Engineer: The target is a PTS EIIA type-2 domain-containing protein from Lactobacillales: MENLFVYTNVAANTREAVFAFLSAKIVEVGKATNEQAVKIGLKQREAEGTTGMMDGFAIPHAKSESIEEPTIIILKLTNAVAWDSLDGQPIKYVIALFIPAAEAGTSHLALLSQMARMLMDEGFKQAFITASTQEEIVGLIDFKLEGMLKK

The starting design is a 94-residue minibinder: SEEEEKFAKEFAKELKEKIKKGVSKEEIKKFLKEKMEKNPERFYYFLSEILGEEFLVFFKEENGKKYLDEEEFDKEVLQFLMLFLDIALEIEKQ

Predicted starting complex, target first:
């Protein structure tokens, strides 16, 4: 999947540092053109209400004119990070979604719904937590999200 | 229709106000449950236009009519709270 990127052992220790890392990476991999615009999008969405879910997972997301195509960036953090999550647990696993502003409307909501459903699956969560390579994580995500990122 | 648009905007405004006020997760859950129980078919079709029918786990069908599946709702709704906020945000942009 050309629009799915995985980074493990990420040393960001605050939610803001995670957003900075994500914003730099999406530009670095060629899927966005303006790092600060992406970071602002992440912060603006988070200010409306937490994207920290349960069991150490978060789904931060942004829409921006700077984002050129739908992109997922996955992080496994070295240390868990405070995020005001729904269950109060700090976040160690980040599944970030980036959507071009032109794709506003229902397409990104369907993808977010699929992600939320994935995180209700204990088998998926255990496989994700156990996975140690990019190829293993891509395989888990690609199977669950098949076709939703393609245009 | 104007009626469905008004319904959606009222829902979005109410949900955002509760989240902004910082009411408890239990209070938001109760709000969503009451709204969906009062108008289950309207909510089903409203959400299906946005999410697709296969993702509407909170509803069941009897005799051609939609009802809230209270058991599934109670188990799962907090994991979807982020999603409901995103729906409300999209409605306000329209």
């Amino acid at each position: 999947m050309e629009n799915l990127f995985v980074y493990t052992n990420v040393a960001a220790n605050t939610r803001e540092a995670v957003f900075a890392f994500l914003s730099a990476k999406i530009v670095e991999v060629g899927k966005a053109t303006n790092e600060q615009a992406v970071k602002i999008g992440l912060k603006q969405r988070e200010a409306e209400g937490t994207t920290g879910m349960m069991d150490g997972f978060a789904i931060p997301h942004a829409k921006s004119e700077s984002i050129e195509e739908p992109t997922i960036i996955i992080l496994k953090l070295t240390n868990a990070v405070a995020w005001d999550s729904l269950d109060g647990q700090p976040i160690k696993y980040v599944i970030a979604l980036f959507i071009p502003a032109a794709e506003a409307g229902t397409s990104h909501l369907a993808l977010l719904s699929q992600m939320a459903r994935m995180l209700m699956d204990e088998g998926f969560k255990q496989a994700f937590i156990t996975a140690s390579t990019q190829e293993e994580i891509v395989g888990l995500i690609d199977f669950k999200l098949e076709g939703m990122l393609k245009k | 229709s104007e009626e469905e648009e008004k319904f959606a905007k009222e829902f979005a405004k109410e949900l955002k106000e509760k989240i902004k006020k910082g009411v408890s997760k239990e209070e938001i859950k109760k709000f969503l449950k009451e709204k969906m129980e009062k108008n289950p078919e309207r909510f089903y079709y409203f959400l299906s236009e946005i999410l697709g029918e296969e993702f509407l786990v909170f509803f069941k069908e009897e005799n051609g009519k939609k009802y809230l599946d209270e058991e599934e709702f109670d188990k799962e709704v907090l994991q979807f709270l982020m999603l409901f906020l995103d729906i409300a945000l999209e409605i306000e942009k329209q």

How does it sit?

Analyst: Mostly on its fourth helix. Binder F80, M82 and L83 cover a largely nonpolar target surface that includes M53, I59, L112 and M120, while binder D86 and E90 form salt bridges with target R45 and K63. All structures and binding effects here are computed, and only experiments could confirm them.

Engineer: The first candidate makes I50L, V57W, M82E and K93Y. Originally, I50 touches target L109, V57 grazes R117, M82 nestles among T51, M53, I59 and H61, and K93 lies near K63. What happens?

Analyst: It ranks far worse, and the start remains the incumbent. No reliable pose emerges. Burying glutamate's charge in a largely nonpolar site is a plausible cause, though the replacements cannot be separated.

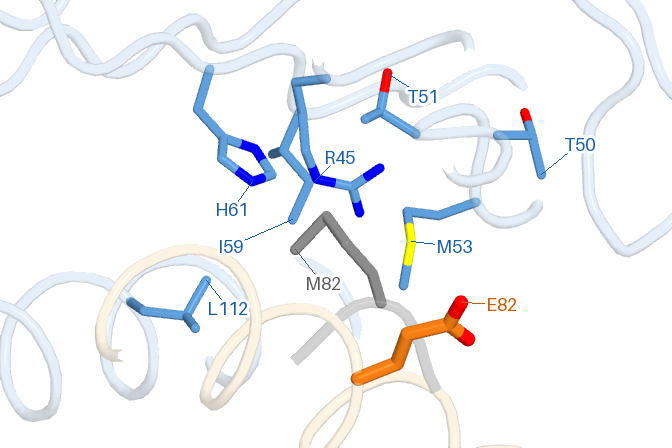
Binder M82E near target M53, I59 and H61, with the old side chain gray, the new one orange and target residues blue. The close-ups each come from a single predicted structure, whose polar contacts are dashed; the text counts only contacts that most of the models share.

Engineer: What about I50N, Q79Y, M82I and I91V? Binder I50 and M82 sit as described, Q79 rests on target M54, and I91 has no lasting contact.

Analyst: That outperforms the start in silico and becomes the incumbent. Binder Y79 spans target M53, M54 and M120. Binder I82 fits against target T51, M53, I59 and L86, with a backbone hydrogen bond to R45. Binder N50 only brushes the target, and V91 stays clear. An aromatic ring suits flexible methionines, which may explain part of the gain.

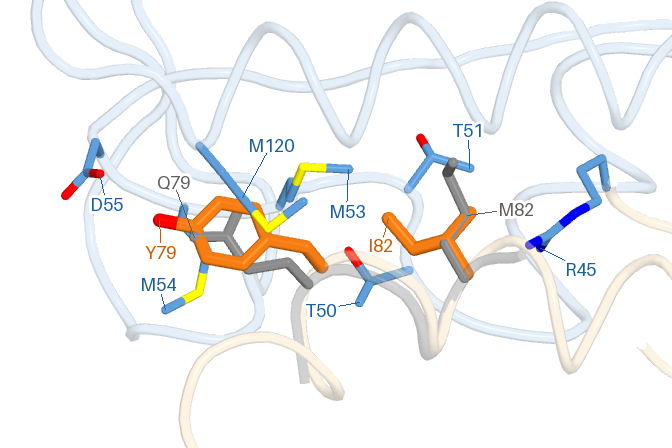
Binder M82I and Q79Y with target R45, M53, M54 and M120.

Engineer: Take L51F, F55D, Y79F and E90M. Currently L51 touches target L109, F55 grazes S113 and R117, Y79 covers the methionines, and E90 pairs with K63.

Analyst: It comes out far behind in the prediction. Binder F79 still covers the methionines and D55 bonds to target S113 and R117, but F51 loses steady contact and M90 cannot form a salt bridge. Those losses, or the missing tyrosine hydroxyl, may outweigh the gains.

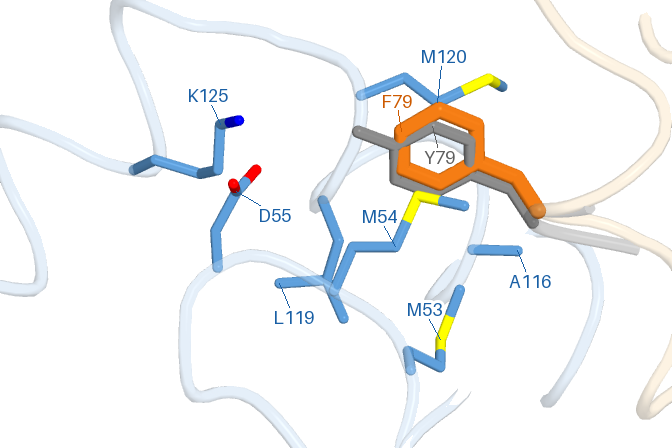
Binder Y79F beside target M53, M54, L119 and M120.

Engineer: And N50V with Y79Q? Binder N50 skims target T106, L109 and A110, while Y79 lies across the methionines.

Analyst: A far poorer predicted binder. Its V50 only grazes target L109, and Q79 keeps target M54 and M120 but loses M53. Glutamine probably covers this patch less well than a ring.

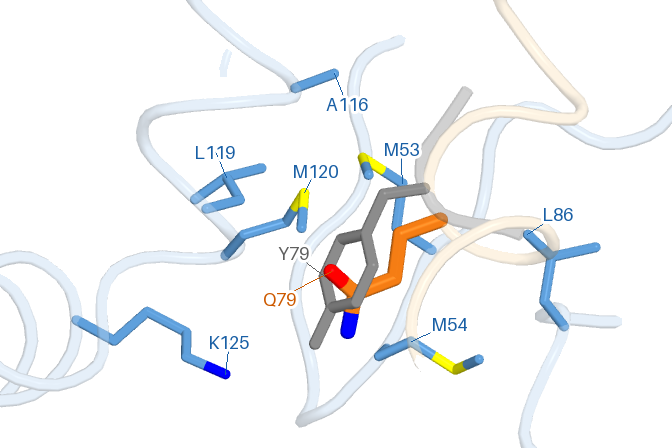
Binder Y79Q beside target M53, M54 and M120.

Engineer: Suppose Y79Q, at that same patch, comes with I87E, where isoleucine leans on target L109.

Analyst: It underperforms heavily in silico, without a dependable pose. Placing a charge against leucine may compound the loss of the ring.

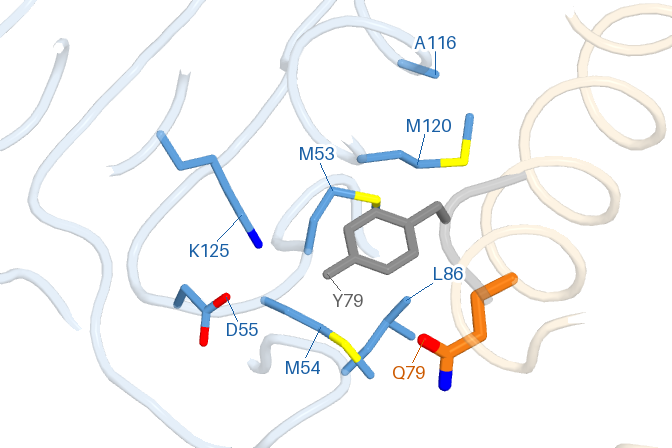
Binder Y79Q with target M53, M54, M120 and K125.

Engineer: How about K25L, E76L, F80L and L89H? K25 hydrogen-bonds to the backbone of target L86, E76 pairs with R117, F80 lies against S113, A116, R117 and M120, and L89 touches E48.

Analyst: This ranks far worse, and its placement is uncertain. Removing polar links while shrinking the binder's phenylalanine could loosen several parts of the interface.

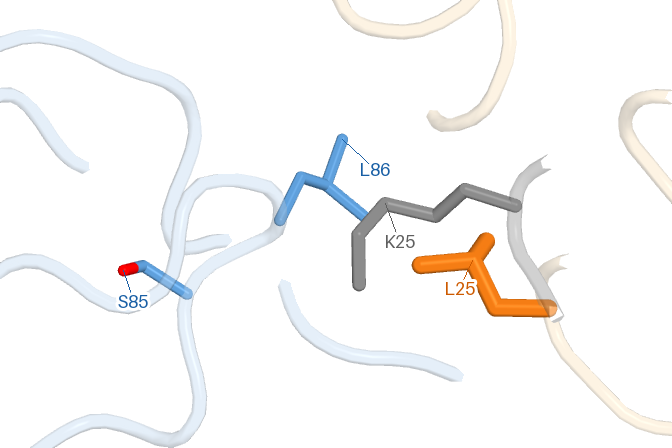
Binder K25L beside target S85 and L86.

Engineer: What of Y79N and F80I? Both original rings touch target M120 and nearby residues.

Analyst: The candidate falls far behind in the prediction. There is no trustworthy pose, but smaller side chains would presumably leave that nonpolar surface poorly covered.

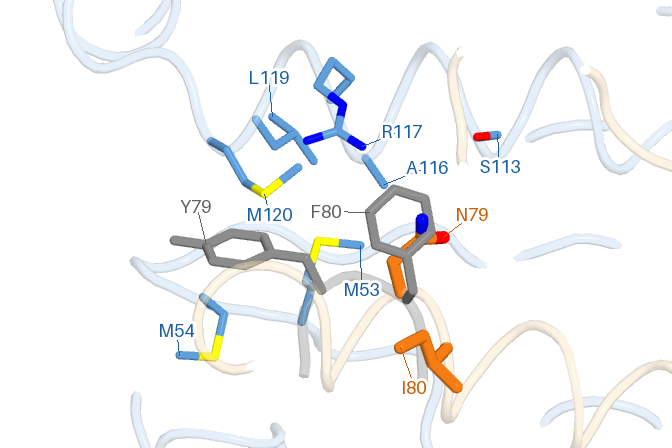
Binder Y79N and F80I, laid onto the incumbent's pose, near target M53, M54, A116 and M120.

Engineer: Consider V57A and Y79K. Binder V57 rests against target R117, and Y79 against the methionines.

Analyst: It is a much poorer predicted binder. Its A57 has no steady contact, and K79 keeps only target M120. Lysine's slim, charged side chain seems a poor substitute for a broad ring.

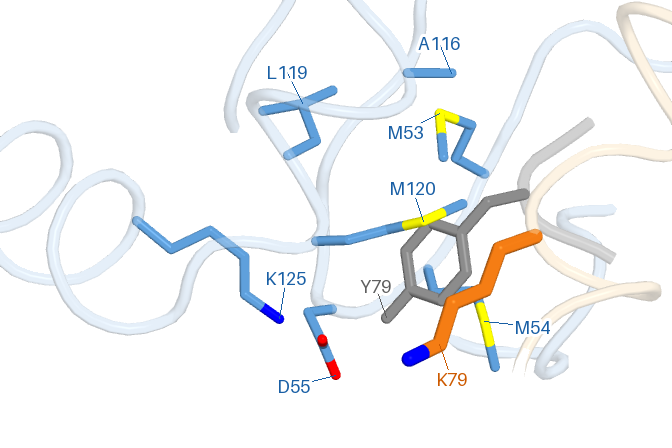
Binder Y79K near target M53, M54 and M120.

Engineer: And L51W, E54Q, V57E and Y79D? L51 touches target L109, E54 has a backbone hydrogen bond to R117 and a salt bridge with K144, V57 meets R117, and Y79 covers the methionines.

Analyst: It ranks far worse, with no convincing pose. Aspartate among methionines is probably costly, although any of the other replacements could contribute.

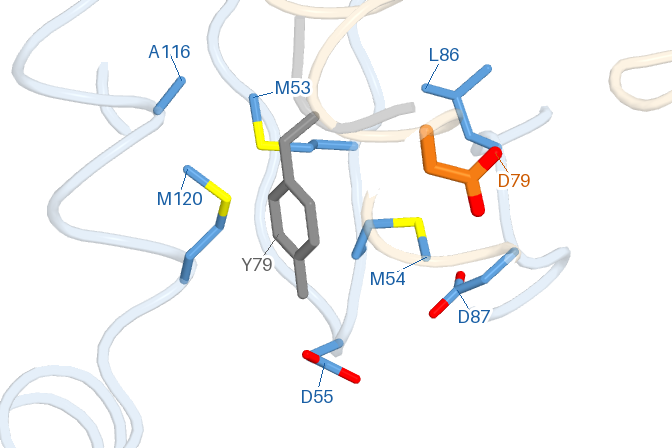
Binder Y79D, laid onto the incumbent's pose, near target M53, M54, D55 and M120.

Engineer: Another candidate has I19L, Y79W, D86Y and K93W. I19 grazes target E48 and G49, Y79 covers the methionines, D86 bonds to R45 and H61, and K93 has no stable partner.

Analyst: It underperforms by a wide margin in silico. The pose shifts: binder L19 meets target L86, while W79, Y86 and W93 make no steady contact. The larger rings may not fit the previous arrangement.

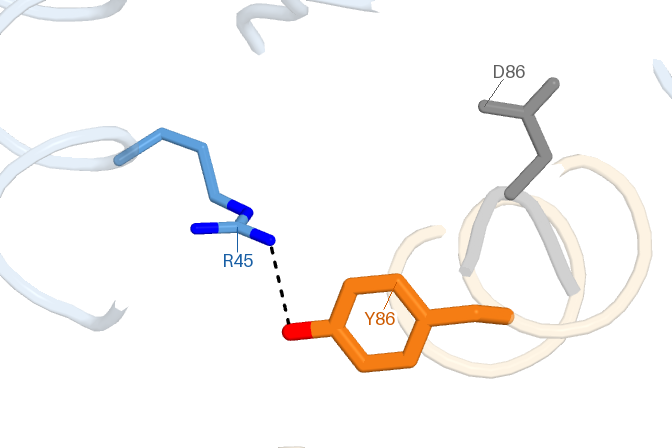
Binder D86Y near target R45, with the old binder laid onto the new pose.

Engineer: What about N50Y, F55D, L78Y and D86S? N50 lightly touches the target around L109, F55 grazes S113 and R117, L78 brushes L86, and D86 holds R45 and H61.

Analyst: It ranks about level, so the incumbent stays. Binder Y50 settles on target T106 and L109, D55 bonds to target S113 and R117, and Y78 meets target M54. Serine hydrogen-bonds to target R45 and H61 without the salt bridge. Gains and losses may cancel.

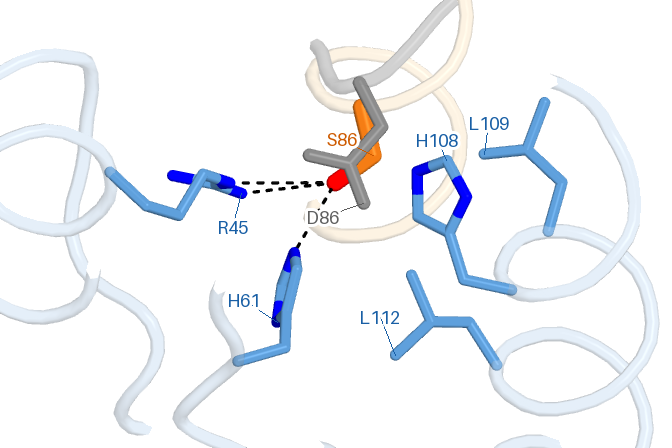
Binder D86S with target R45, H61 and H108.

Engineer: Then K25V, L51H, E54L and F55D? K25 bonds to target L86, L51 touches L109, E54 links to R117 and K144, and F55 skims S113 and R117.

Analyst: Roughly a tie in the prediction, and it is not carried forward. Binder V25 grazes target L86, H51 keeps target L109, L54 finds target S113, and D55 has no steady partner. New hydrogen bonds from binder Y79 and D86 to target K125 and H108 may offset the lost links.

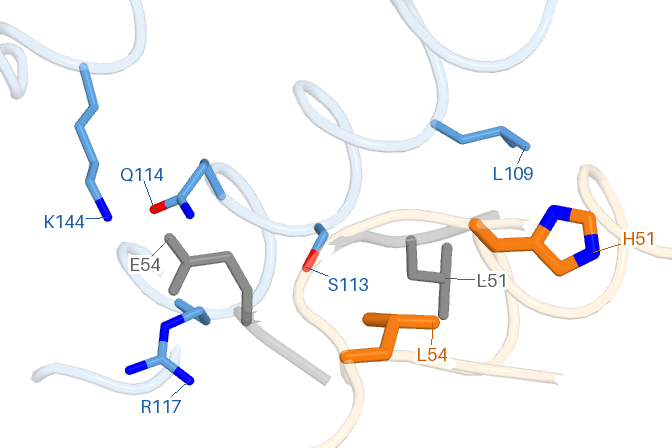
Binder E54L and L51H near target L109, S113, R117 and K144.

Engineer: Take K25L, E54M, V57W and L85Y. K25 holds target L86, E54 and V57 meet R117, and L85 lies against R45, E48 and G49.

Analyst: That ranks far worse. Binder L25 retains target L86 and W57 reaches target R117 and M120, but the new methionine has no steady contact and Y85 keeps only target G49. Tyrosine may fit poorly where leucine lies close against the target's helix.

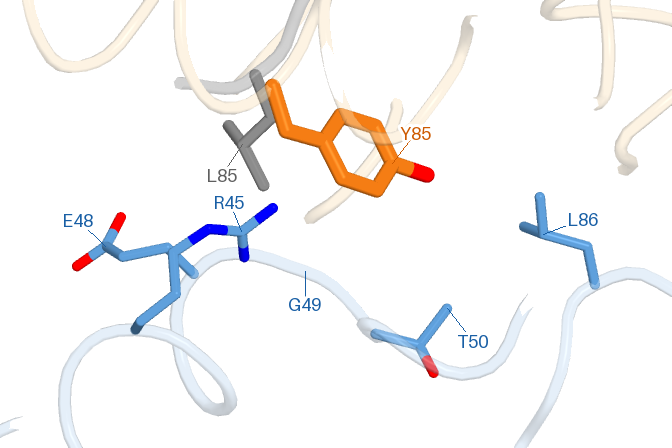
Binder L85Y beside target R45, E48 and G49.

Engineer: How do E76D, F80S, I82V and L83D fare? E76 and F80 both meet target R117 and M120, I82 sits among T51, M53, I59 and L86, and L83 touches L112 and S113.

Analyst: They come out behind in the prediction. Binder D76 loses the salt bridge, S80 only grazes target M120, and V82 keeps just target T51 and I59. Binder D83 hydrogen-bonds to the backbone of target S113, apparently too little to repay the reduced packing.

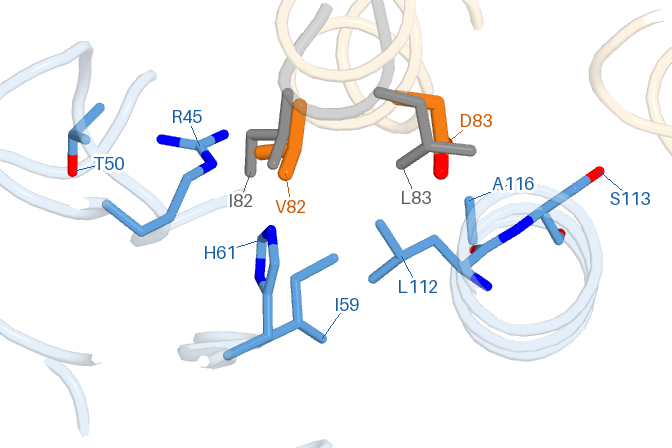
Binder I82V and L83D near target I59, L112 and S113.

Engineer: And N50V with L89R? Binder N50 skims the target around L109, and L89 touches target E48.

Analyst: A much poorer predicted binder. Its V50 rests on target L109, while R89 forms a salt bridge with target E48 but also approaches R45. Repulsion between the arginines could be responsible, though valine's role is unresolved.

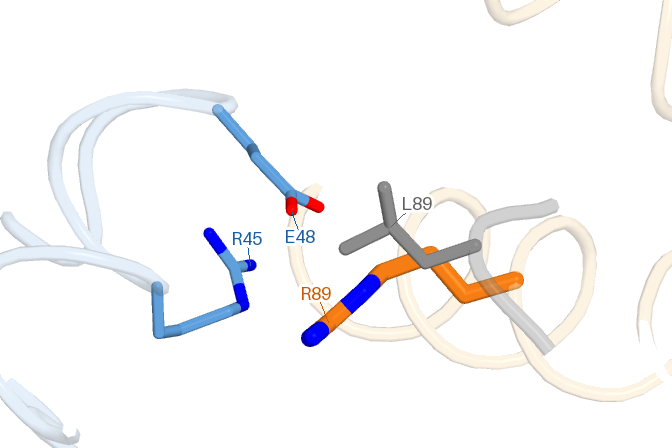
Binder L89R with target R45 and E48.

Engineer: What about L83V and D86Q? L83 touches target L112 and S113, and D86 bonds to target R45 and H61.

Analyst: The pair ranks far worse. Valine keeps the same partners, and glutamine hydrogen-bonds to both of aspartate's. The salt bridge disappears, but the D86S candidate also lacks it and ranks level. Glutamine's extra length or valine's weaker helix preference may therefore matter.

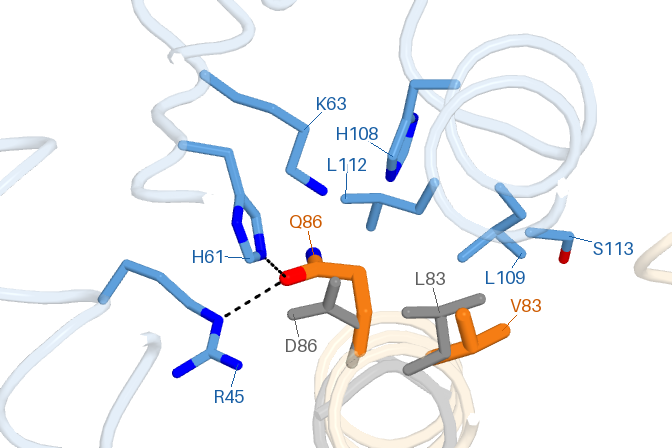
Binder D86Q and L83V near target R45, H61, L112 and S113.

Engineer: And N50Y with E76Y? N50 brushes target T106, L109 and A110, while E76 pairs with target R117 and touches M120.

Analyst: This comes out ahead in the prediction and becomes the incumbent. Binder Y50 lies against target T106 and L109, and Y76 keeps target M120 without the salt bridge. Binder L51, F55 and V57 gain contacts with target S113, Q114 and M120, respectively. Broader packing probably helps, but neither tyrosine is tested alone.

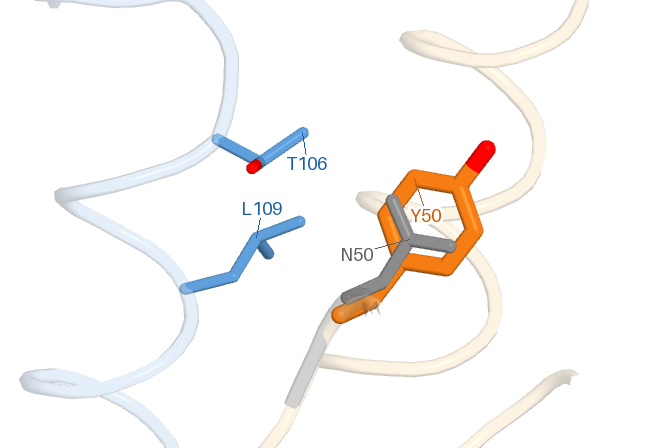
Binder N50Y beside target T106 and L109.

Engineer: Which design is best overall?

Analyst: That one, which ranks far better than the start and has a confidently predicted interface: SEEEEKFAKEFAKELKEKIKKGVSKEEIKKFLKEKMEKNPERFYYFLSEYLGEEFLVFFKEENGKKYLDEEEFDKYVLYFLILFLDIALEVEKQ

Relative to the start, it carries I50Y, E76Y, Q79Y, M82I and I91V.

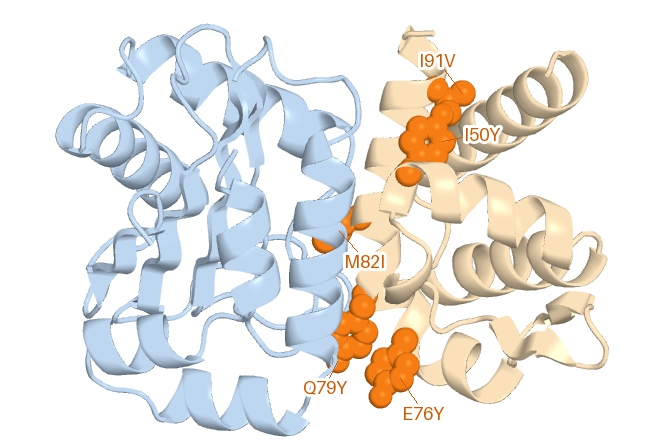
The final complex, with the target pale blue, the binder pale orange and side chains that differ from the start as orange spheres.

Engineer: What does this target want from a binder?

Analyst: The predictions favor a helix with a broad nonpolar face: binder Y79 and F80 over the target's methionine-rich patch, with I82, L83 and L85 packing alongside. They favor a short hydrogen-bonding side chain at binder position 86, facing target R45 and H61, and the best design keeps E90 opposite target K63. Tyrosines at binder positions 50 and 76 are favored together.

Because replacements come in groups, the cautions are inferences. Every candidate that gives up binder Y79 ranks far worse, even with another ring there. The predictions also discourage charges at binder positions 82, 83 and 87, smaller side chains at 80, bulky rings at 85 or 86, and a positive charge at 89 beside target R45.